How can a small protein grip a surface that is oily in some places and charged in others? The site on Duf724 domain-containing protein 6, from Quercus suber, poses this problem: its strands offer backbone hydrogen bonds, hydrophobic side chains and charges of both signs, all close together.

Target sequence: MASMLRRGDEVEVCSKQVGFVGSYYAATVITNIGNHSYAVRYKNLVTEEDQSQPLTEIVAADEVRPMPPKVSATGFSLYDAVDAYDNDGWWVGAISGKRGSDHYYVFFNTYGVEILYPLSRLRPHL

Starting binder, an 83-residue miniprotein: MKNKKLEFRFRSPDGGIIARGMIFYDPKKKLIEIVFEVPEEDVDEIIERIFRILNMLVRPEPKDKNDDDVEVEIYVRKFNAKR

Every structure and outcome here comes from computational prediction, and no binding has been measured. Each mutant is made from the running best, initially the starting binder, and compared with it. The binder's first strand pairs with a target strand, while its first helix and the following loop lie alongside.

## Mutant 1: positions 6 and 9

Binder Leu6 grazes target Asp86 and Ile115. Binder Arg9 packs against target Tyr105 and Glu114, making a salt bridge and a backbone hydrogen bond with the latter. What follows from changing leucine 6 to lysine and arginine 9 to glycine?

Result: The pair is predicted to be very harmful, and no reliable pose emerges. Glycine may loosen the strand, though lysine could also be responsible.

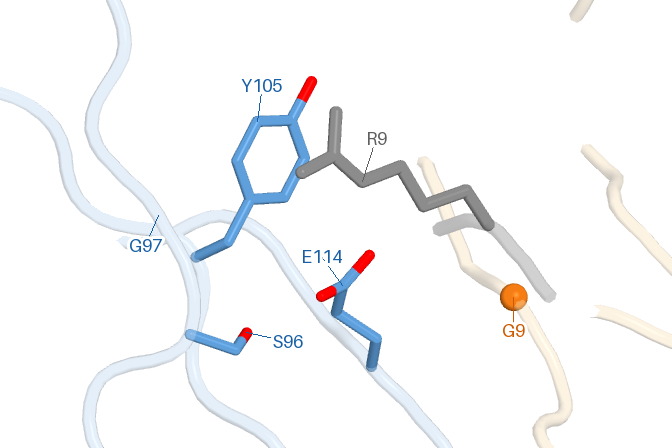
Arginine 9 to glycine near target Tyr105 and Glu114, with the old side chain gray, the new one orange and target residues blue. These views use one predicted model apiece and draw its polar contacts as dashes; the text goes by what most predictions agree on, which may be fewer bonds.

## Mutant 2: positions 4 and 62

Binder Lys4 forms a salt bridge with target Asp86 and a hydrogen bond with Asn87; binder Pro62 has no lasting contact. How do lysine 4 to threonine and proline 62 to methionine fare?

Result: They are predicted to be harmful. Neither new residue holds onto the target. Losing lysine's polar contacts is a plausible cause, although the loop changes too.

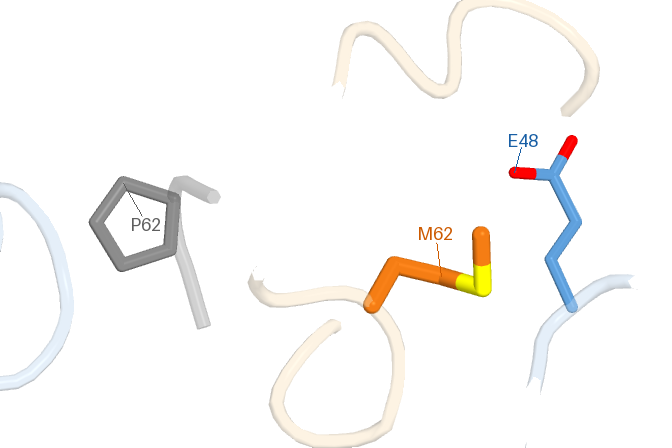
Proline 62 to methionine, with target Glu48.

## Mutant 3: positions 8 and 9

Binder Phe8 rests on target Val113, and binder Arg9 engages Tyr105 and Glu114. What about phenylalanine 8 to histidine with arginine 9 to isoleucine?

Result: This mutant is predicted to be very harmful, leaving the binder's placement uncertain. A more polar ring now faces valine and a hydrocarbon faces glutamate; either mismatch might matter.

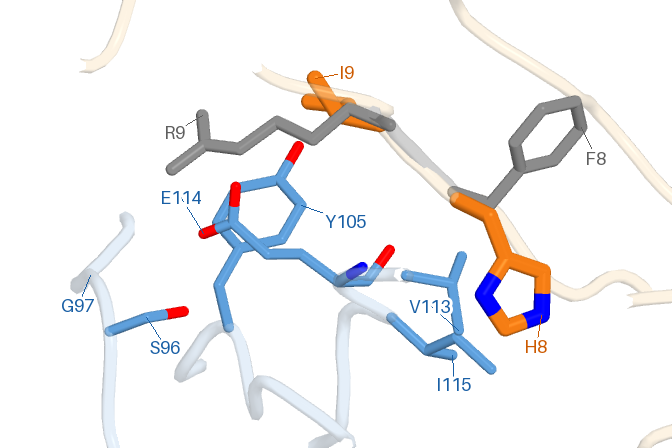
Arginine 9 to isoleucine and phenylalanine 8 to histidine, with target Tyr105, Val113 and Glu114.

## Mutant 4: positions 7 and 57

Binder Glu7 makes a salt bridge with target Arg99, hydrogen bonds to Tyr105, and both packs and pairs backbones with Leu116. The backbone of binder Leu57 bonds to target Asn87. What do glutamate 7 to alanine and leucine 57 to aspartate do?

Result: Together they are predicted to be very harmful, with no dependable pose. Alanine cannot form the salt bridge, and aspartate may be unwelcome near target Asp86.

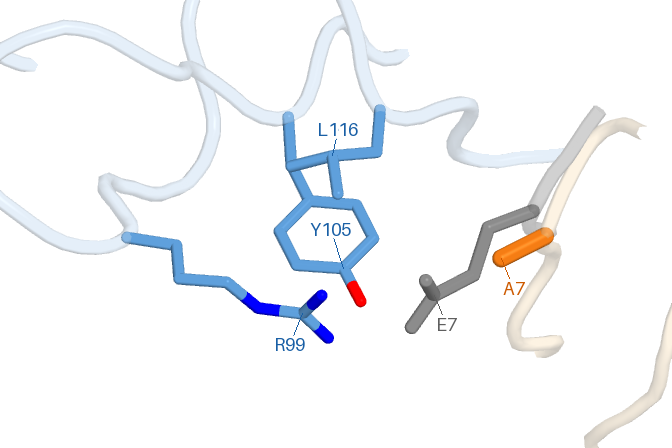
Glutamate 7 to alanine, with target Arg99, Tyr105 and Leu116.

## Mutant 5: positions 8 and 62

Binder Phe8 covers target Val113, while binder Pro62 lacks a steady partner. What happens with phenylalanine 8 to lysine and proline 62 to tryptophan?

Result: The combination is predicted to be very harmful, and the binder finds no clear position. Charge against a hydrophobic patch is a likely problem, but tryptophan's share is unknown.

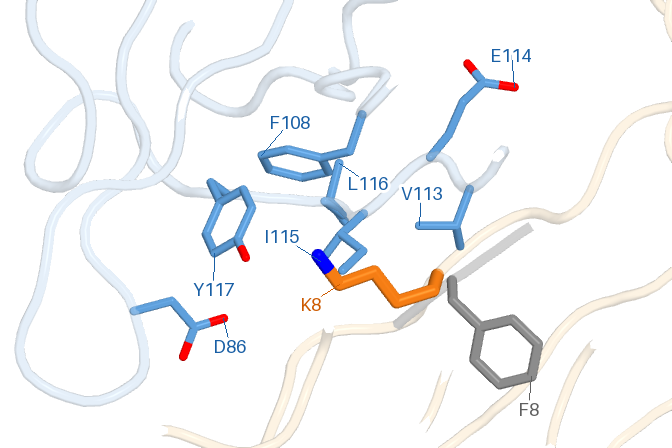
Phenylalanine 8 to lysine, with target Val113 and Ile115.

## Mutant 6: position 9

Binder Arg9 lies across target Tyr105 and Glu114. What is the effect of arginine 9 to serine alone?

Result: Serine is predicted to be harmful. It keeps the backbone bond to Glu114 but loses the packing and salt bridge, probably being too short to reach either partner with its side chain. Neighbors shift too: binder Glu7 loses its bond to target Tyr105, while binder Arg11 gains a backbone bond to Gly112.

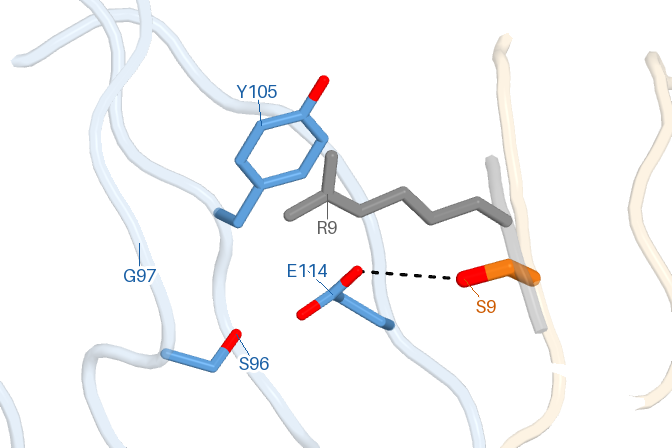
Arginine 9 to serine, with target Tyr105 and Glu114.

## Mutant 7: positions 9 and 59

Binder Arg9 pairs with target Glu114, whereas binder Arg59 only brushes Asn87. How does the design respond to arginine 9 to isoleucine and arginine 59 to aspartate?

Result: The change is predicted to be very harmful and yields no trustworthy pose. Isoleucine's side chain cannot hydrogen bond to Glu114, though the charge reversal at 59 may also contribute.

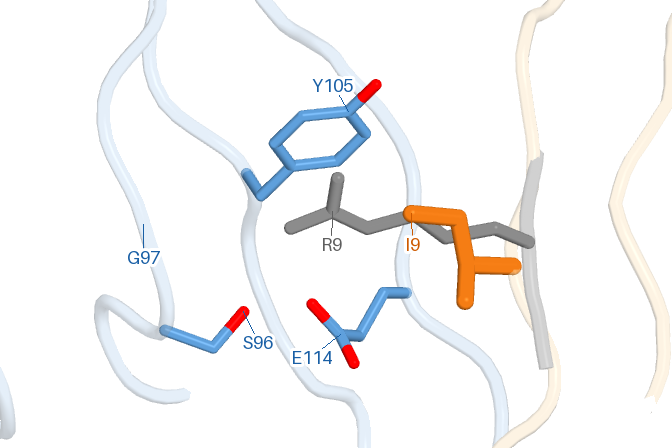
Arginine 9 to isoleucine, with target Tyr105 and Glu114.

## Mutant 8: positions 9 and 58

Binder Arg9 contacts target Tyr105 and Glu114, and binder Val58 skims Asn87. What comes of arginine 9 to glutamine with valine 58 to phenylalanine?

Result: The pair is predicted to be helpful and becomes the running best. Gln9 keeps the packing and backbone bond, and its amide hydrogen bonds to both Tyr105 and Glu114. Phe58 still only skims Asn87. Length and polarity may matter more than charge at 9, but neither substitution can be credited alone.

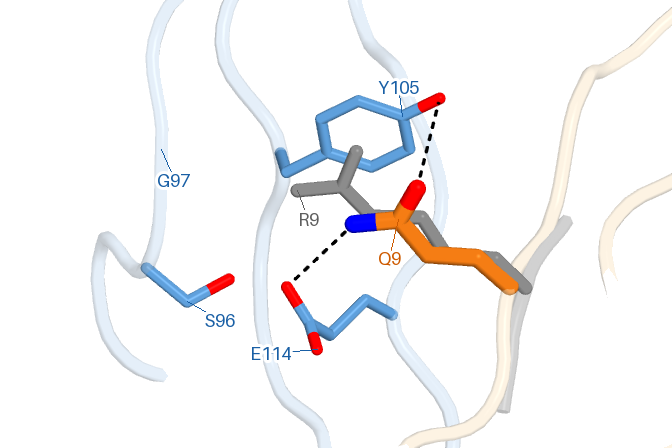
Arginine 9 to glutamine, with target Tyr105 and Glu114.

## Mutant 9: positions 56 and 57

Binder Met56 nestles against target Trp91, Phe108 and Tyr111, its backbone bonded to Asn87. Binder Leu57 now packs against Ile115. What about methionine 56 to phenylalanine and leucine 57 to arginine?

Result: This pairing is predicted to be very harmful; no convincing pose remains. A rigid ring might crowd the aromatic cluster, or arginine might suit its hydrophobic neighbor poorly.

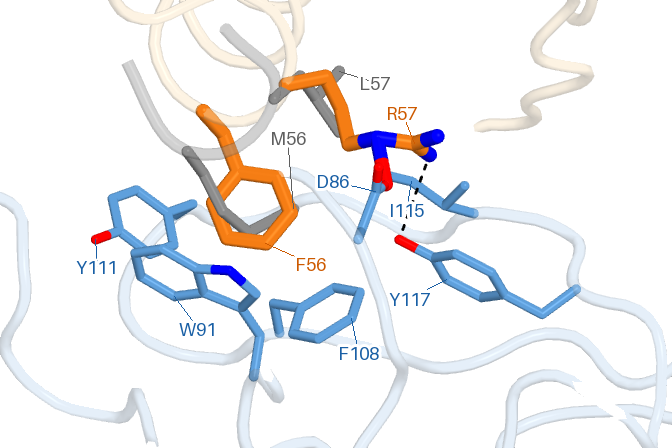
Methionine 56 to phenylalanine and leucine 57 to arginine, with target Trp91, Phe108, Tyr111 and Ile115.

## Mutant 10: positions 8 and 58

Binder Phe8 sits on target Val113, and binder Phe58 is just within reach of Asn87. How do phenylalanine 8 to methionine and phenylalanine 58 to leucine compare?

Result: They are predicted to be very harmful. Met8 reaches both Val113 and Ile115, Leu58 still grazes Asn87, and binder Leu57 loses Ile115. These modest shifts do not explain so large a drop.

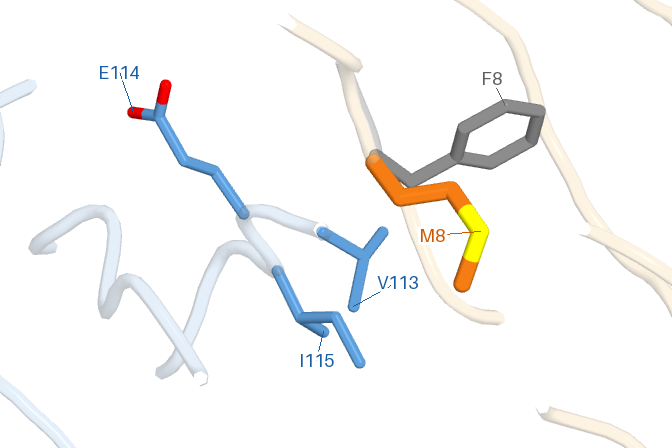
Phenylalanine 8 to methionine, with target Val113 and Ile115.

## Mutant 11: position 57

Binder Leu57 leans on target Ile115. What does leucine 57 to arginine do by itself?

Result: It is predicted to be very harmful, again without a reliable pose. Arginine alone could therefore account for mutant 9, leaving Phe56 unjudged. Together with the earlier aspartate, this suggests that charge sits poorly here.

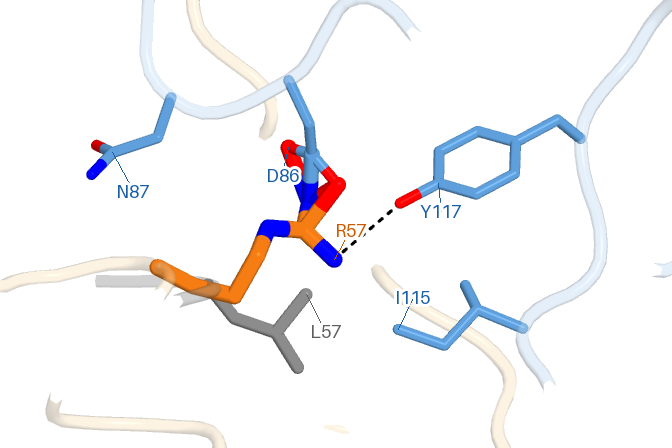
Leucine 57 to arginine, with target Asp86, Asn87 and Ile115.

## Mutant 12: positions 8 and 9

Binder Phe8 touches target Val113, and binder Gln9 bonds to Tyr105 and Glu114. What follows from phenylalanine 8 to isoleucine and glutamine 9 to isoleucine?

Result: The two are predicted to be very harmful, leaving the pose unresolved. Isoleucines generally suit strands, so losing the ring or the amide seems a likelier cause than backbone preference.

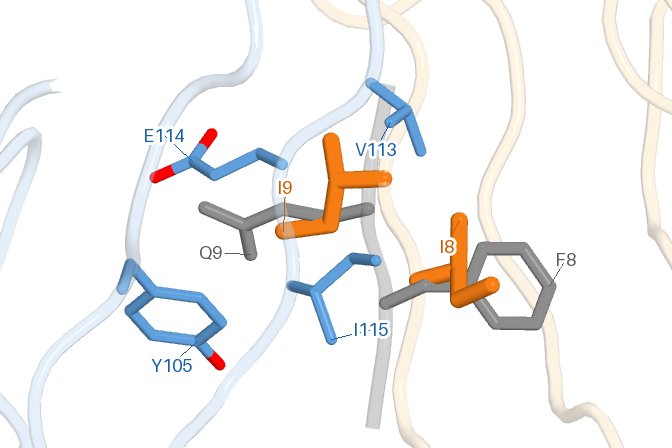
Glutamine 9 to isoleucine and phenylalanine 8 to isoleucine, with target Tyr105, Val113 and Glu114.

## Mutant 13: positions 1 and 8

Binder Met1 lightly touches target Asn87, and binder Phe8 packs against Val113. How do methionine 1 to arginine and phenylalanine 8 to tyrosine fare?

Result: This mutant is predicted to be harmful. Tyr8 keeps Val113 and Arg1 brushes Gln51, but binder Arg49 loses its bond to the target Gly112 backbone and binder Leu57 loses Ile115. The added hydroxyl may nudge the helix, though it is not tested alone.

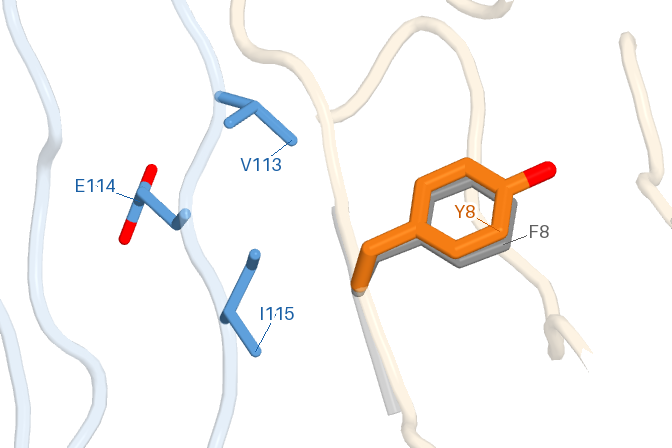
Phenylalanine 8 to tyrosine, with target Val113 and Ile115.

## Mutant 14: position 7

Binder Glu7 pairs its charge with target Arg99 and its backbone with Leu116, which it also packs against. What is the effect of glutamate 7 to serine?

Result: The substitution is predicted to be harmful. Ser7 keeps both Leu116 contacts, which points to the missing salt bridge as the likely cost.

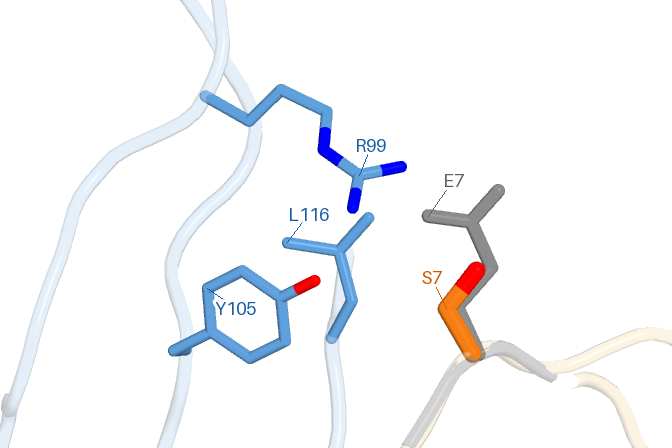
Glutamate 7 to serine, with target Arg99, Tyr105 and Leu116.

## Mutant 15: position 63

Binder Lys63 makes glancing contact with target Glu48. What happens on changing lysine 63 to glutamate?

Result: The reversal is predicted to be harmless, with no clear gain, and is not kept. Glu63 only grazes Glu48 and Gln51, probably too loosely for charge to matter.

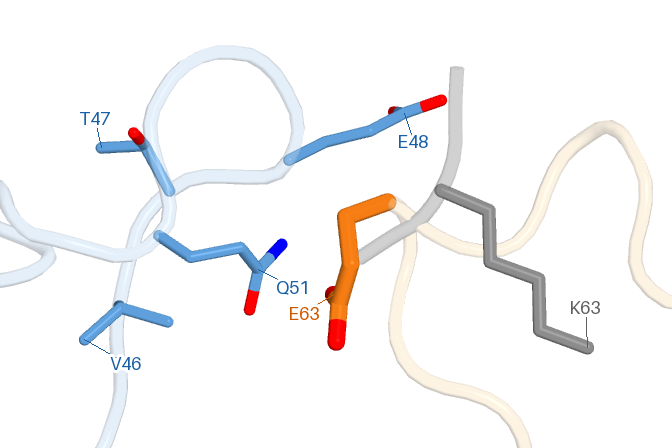
Lysine 63 to glutamate, with target Glu48 and Gln51.

## Mutant 16: position 60

Binder Pro60, in the loop, has no steady target contact in the running best. What does proline 60 to tryptophan do?

Result: Tryptophan is predicted to be helpful and is carried forward. It makes no steady contact either, but binder Leu57 regains its backbone bond to target Asn87. The benefit may be indirect, through the way the loop leaves the helix.

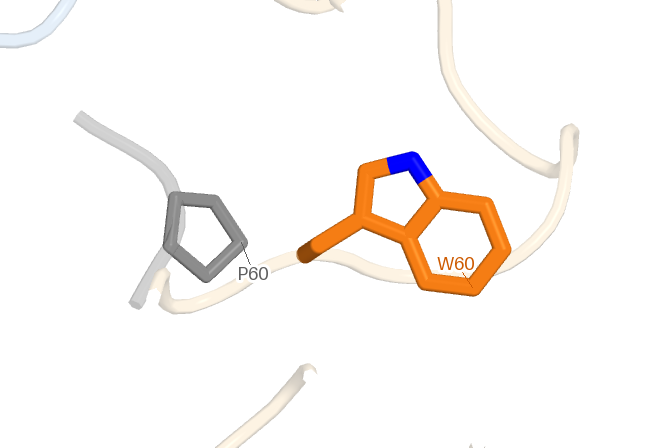
Proline 60 to tryptophan, with no target residue near enough to draw.

## Mutant 17: positions 56 and 59

Binder Met56 meets target Trp91, Phe108, Tyr111 and Asn87. Binder Arg59 now packs against Phe20 and hydrogen bonds to Tyr25. What about methionine 56 to aspartate with arginine 59 to histidine?

Result: The pair is predicted to be very harmful. Asp56 retains only Tyr111. His59 packs against Gly19 and Phe20 and bonds to the Gly19 backbone, while binder Leu57 moves from Ile115 to Trp91. A short carboxylate probably suits the aromatic cluster poorly, though histidine may share the blame.

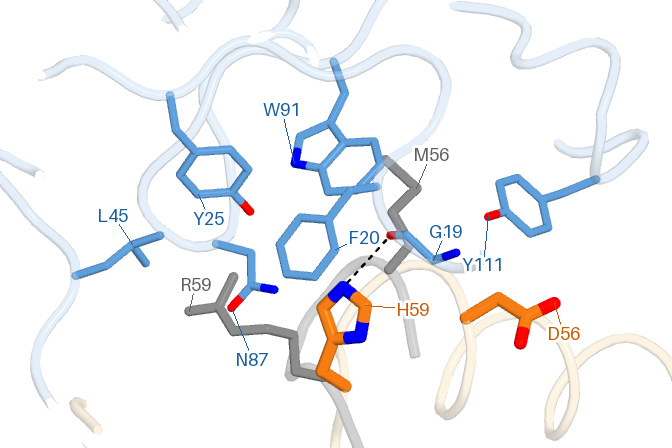
Arginine 59 to histidine and methionine 56 to aspartate, with target Phe20, Tyr25, Trp91 and Tyr111.

## Mutant 18: positions 10 and 53

Binder Phe10 lies on target Gly112 and Val113, and binder Ile53 on Tyr111 and Val113. What comes of phenylalanine 10 to tyrosine and isoleucine 53 to leucine?

Result: Together they are predicted to be helpful, giving a new running best. Tyr10 keeps both contacts, while Leu53 keeps only Val113. Binder Arg59 gains a hydrogen bond to target Asn87, and binder Leu57 releases Ile115. The helix may settle differently, but the contacts give no clear explanation.

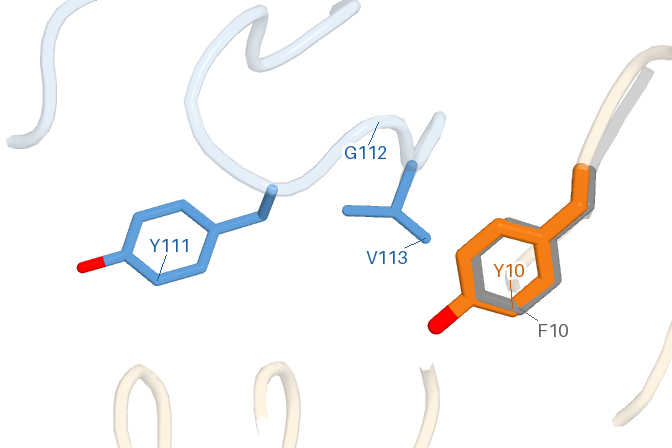
Phenylalanine 10 to tyrosine, with target Gly112 and Val113.

## Mutant 19: positions 9 and 59

Binder Gln9 packs against target Tyr105 and Glu114 and bonds to the latter. Binder Arg59 rests on Phe20 and bonds to Tyr25 and Asn87. How do glutamine 9 to arginine and arginine 59 to proline fare?

Result: They are predicted to be harmful. Arg9 restores the Glu114 salt bridge, but Pro59 merely packs against Asn87, and binder Leu57 loses its backbone bond there. The lost hydrogen bonds may explain the decline, although proline is not isolated.

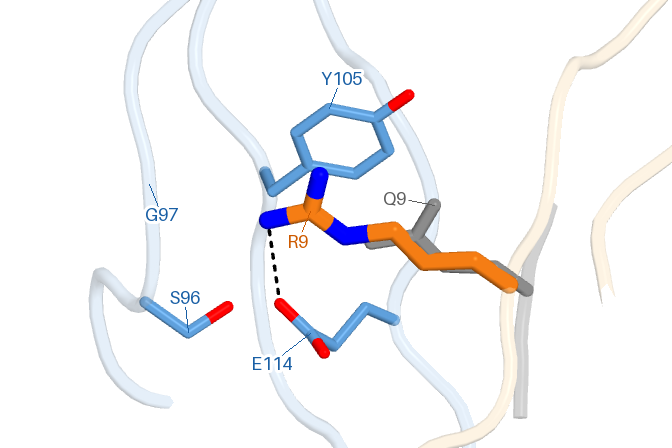
Glutamine 9 to arginine, with target Tyr105 and Glu114.

## What this target wants

The best design overall is mutant 18, carrying Gln9, Tyr10, Leu53, Phe58 and Trp60. It is predicted to be far better than the start, with a confidently modelled interface.

Final binder: MKNKKLEFQYRSPDGGIIARGMIFYDPKKKLIEIVFEVPEEDVDEIIERIFRLLNMLFRWEPKDKNDDDVEVEIYVRKFNAKR

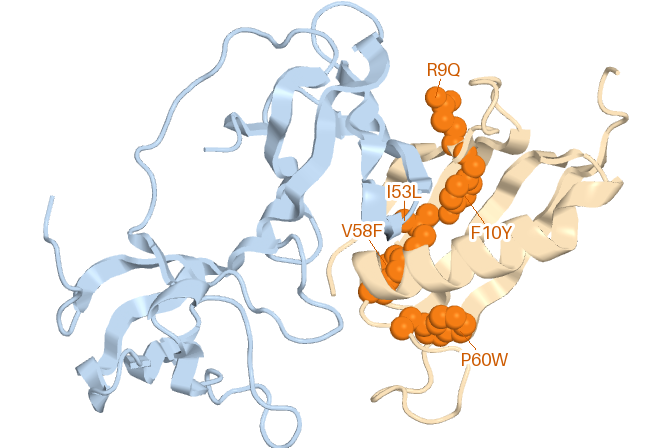
The final complex, with the target pale blue, the binder pale orange and side chains that differ from the start as orange spheres.

The predictions favor a binder strand that pairs backbones with target Glu114 and Leu116 and matches each side chain to its surroundings. On the polar face, binder Glu7 meets target Arg99, a long polar residue such as Gln9 spans Tyr105 and Glu114, and Arg11 adds a salt bridge to Glu114. On the hydrophobic face, binder Phe8 and an aromatic residue at 10 cover target Val113. Nearby, binder Lys4 pairs with target Asp86.

In the helix, they favor hydrophobic side chains: binder Leu53 against target Val113, Met56 against Trp91, Phe108 and Tyr111, and leucine at 57. Target Asn87 bonds to the backbone at binder positions 56 and 57 and to Arg59, which also reaches target Phe20 and Tyr25. Binder Phe58 and Trp60 accompany gains despite little direct contact, and position 63 tolerates either charge.

The clearest things to avoid, each tested alone, are serine at binder position 7 or 9 and arginine at 57. Paired substitutions also argue, less firmly, against replacing Phe8, putting isoleucine or glycine at 9, placing aspartate at 56 or 57, and giving up Lys4 or Arg59.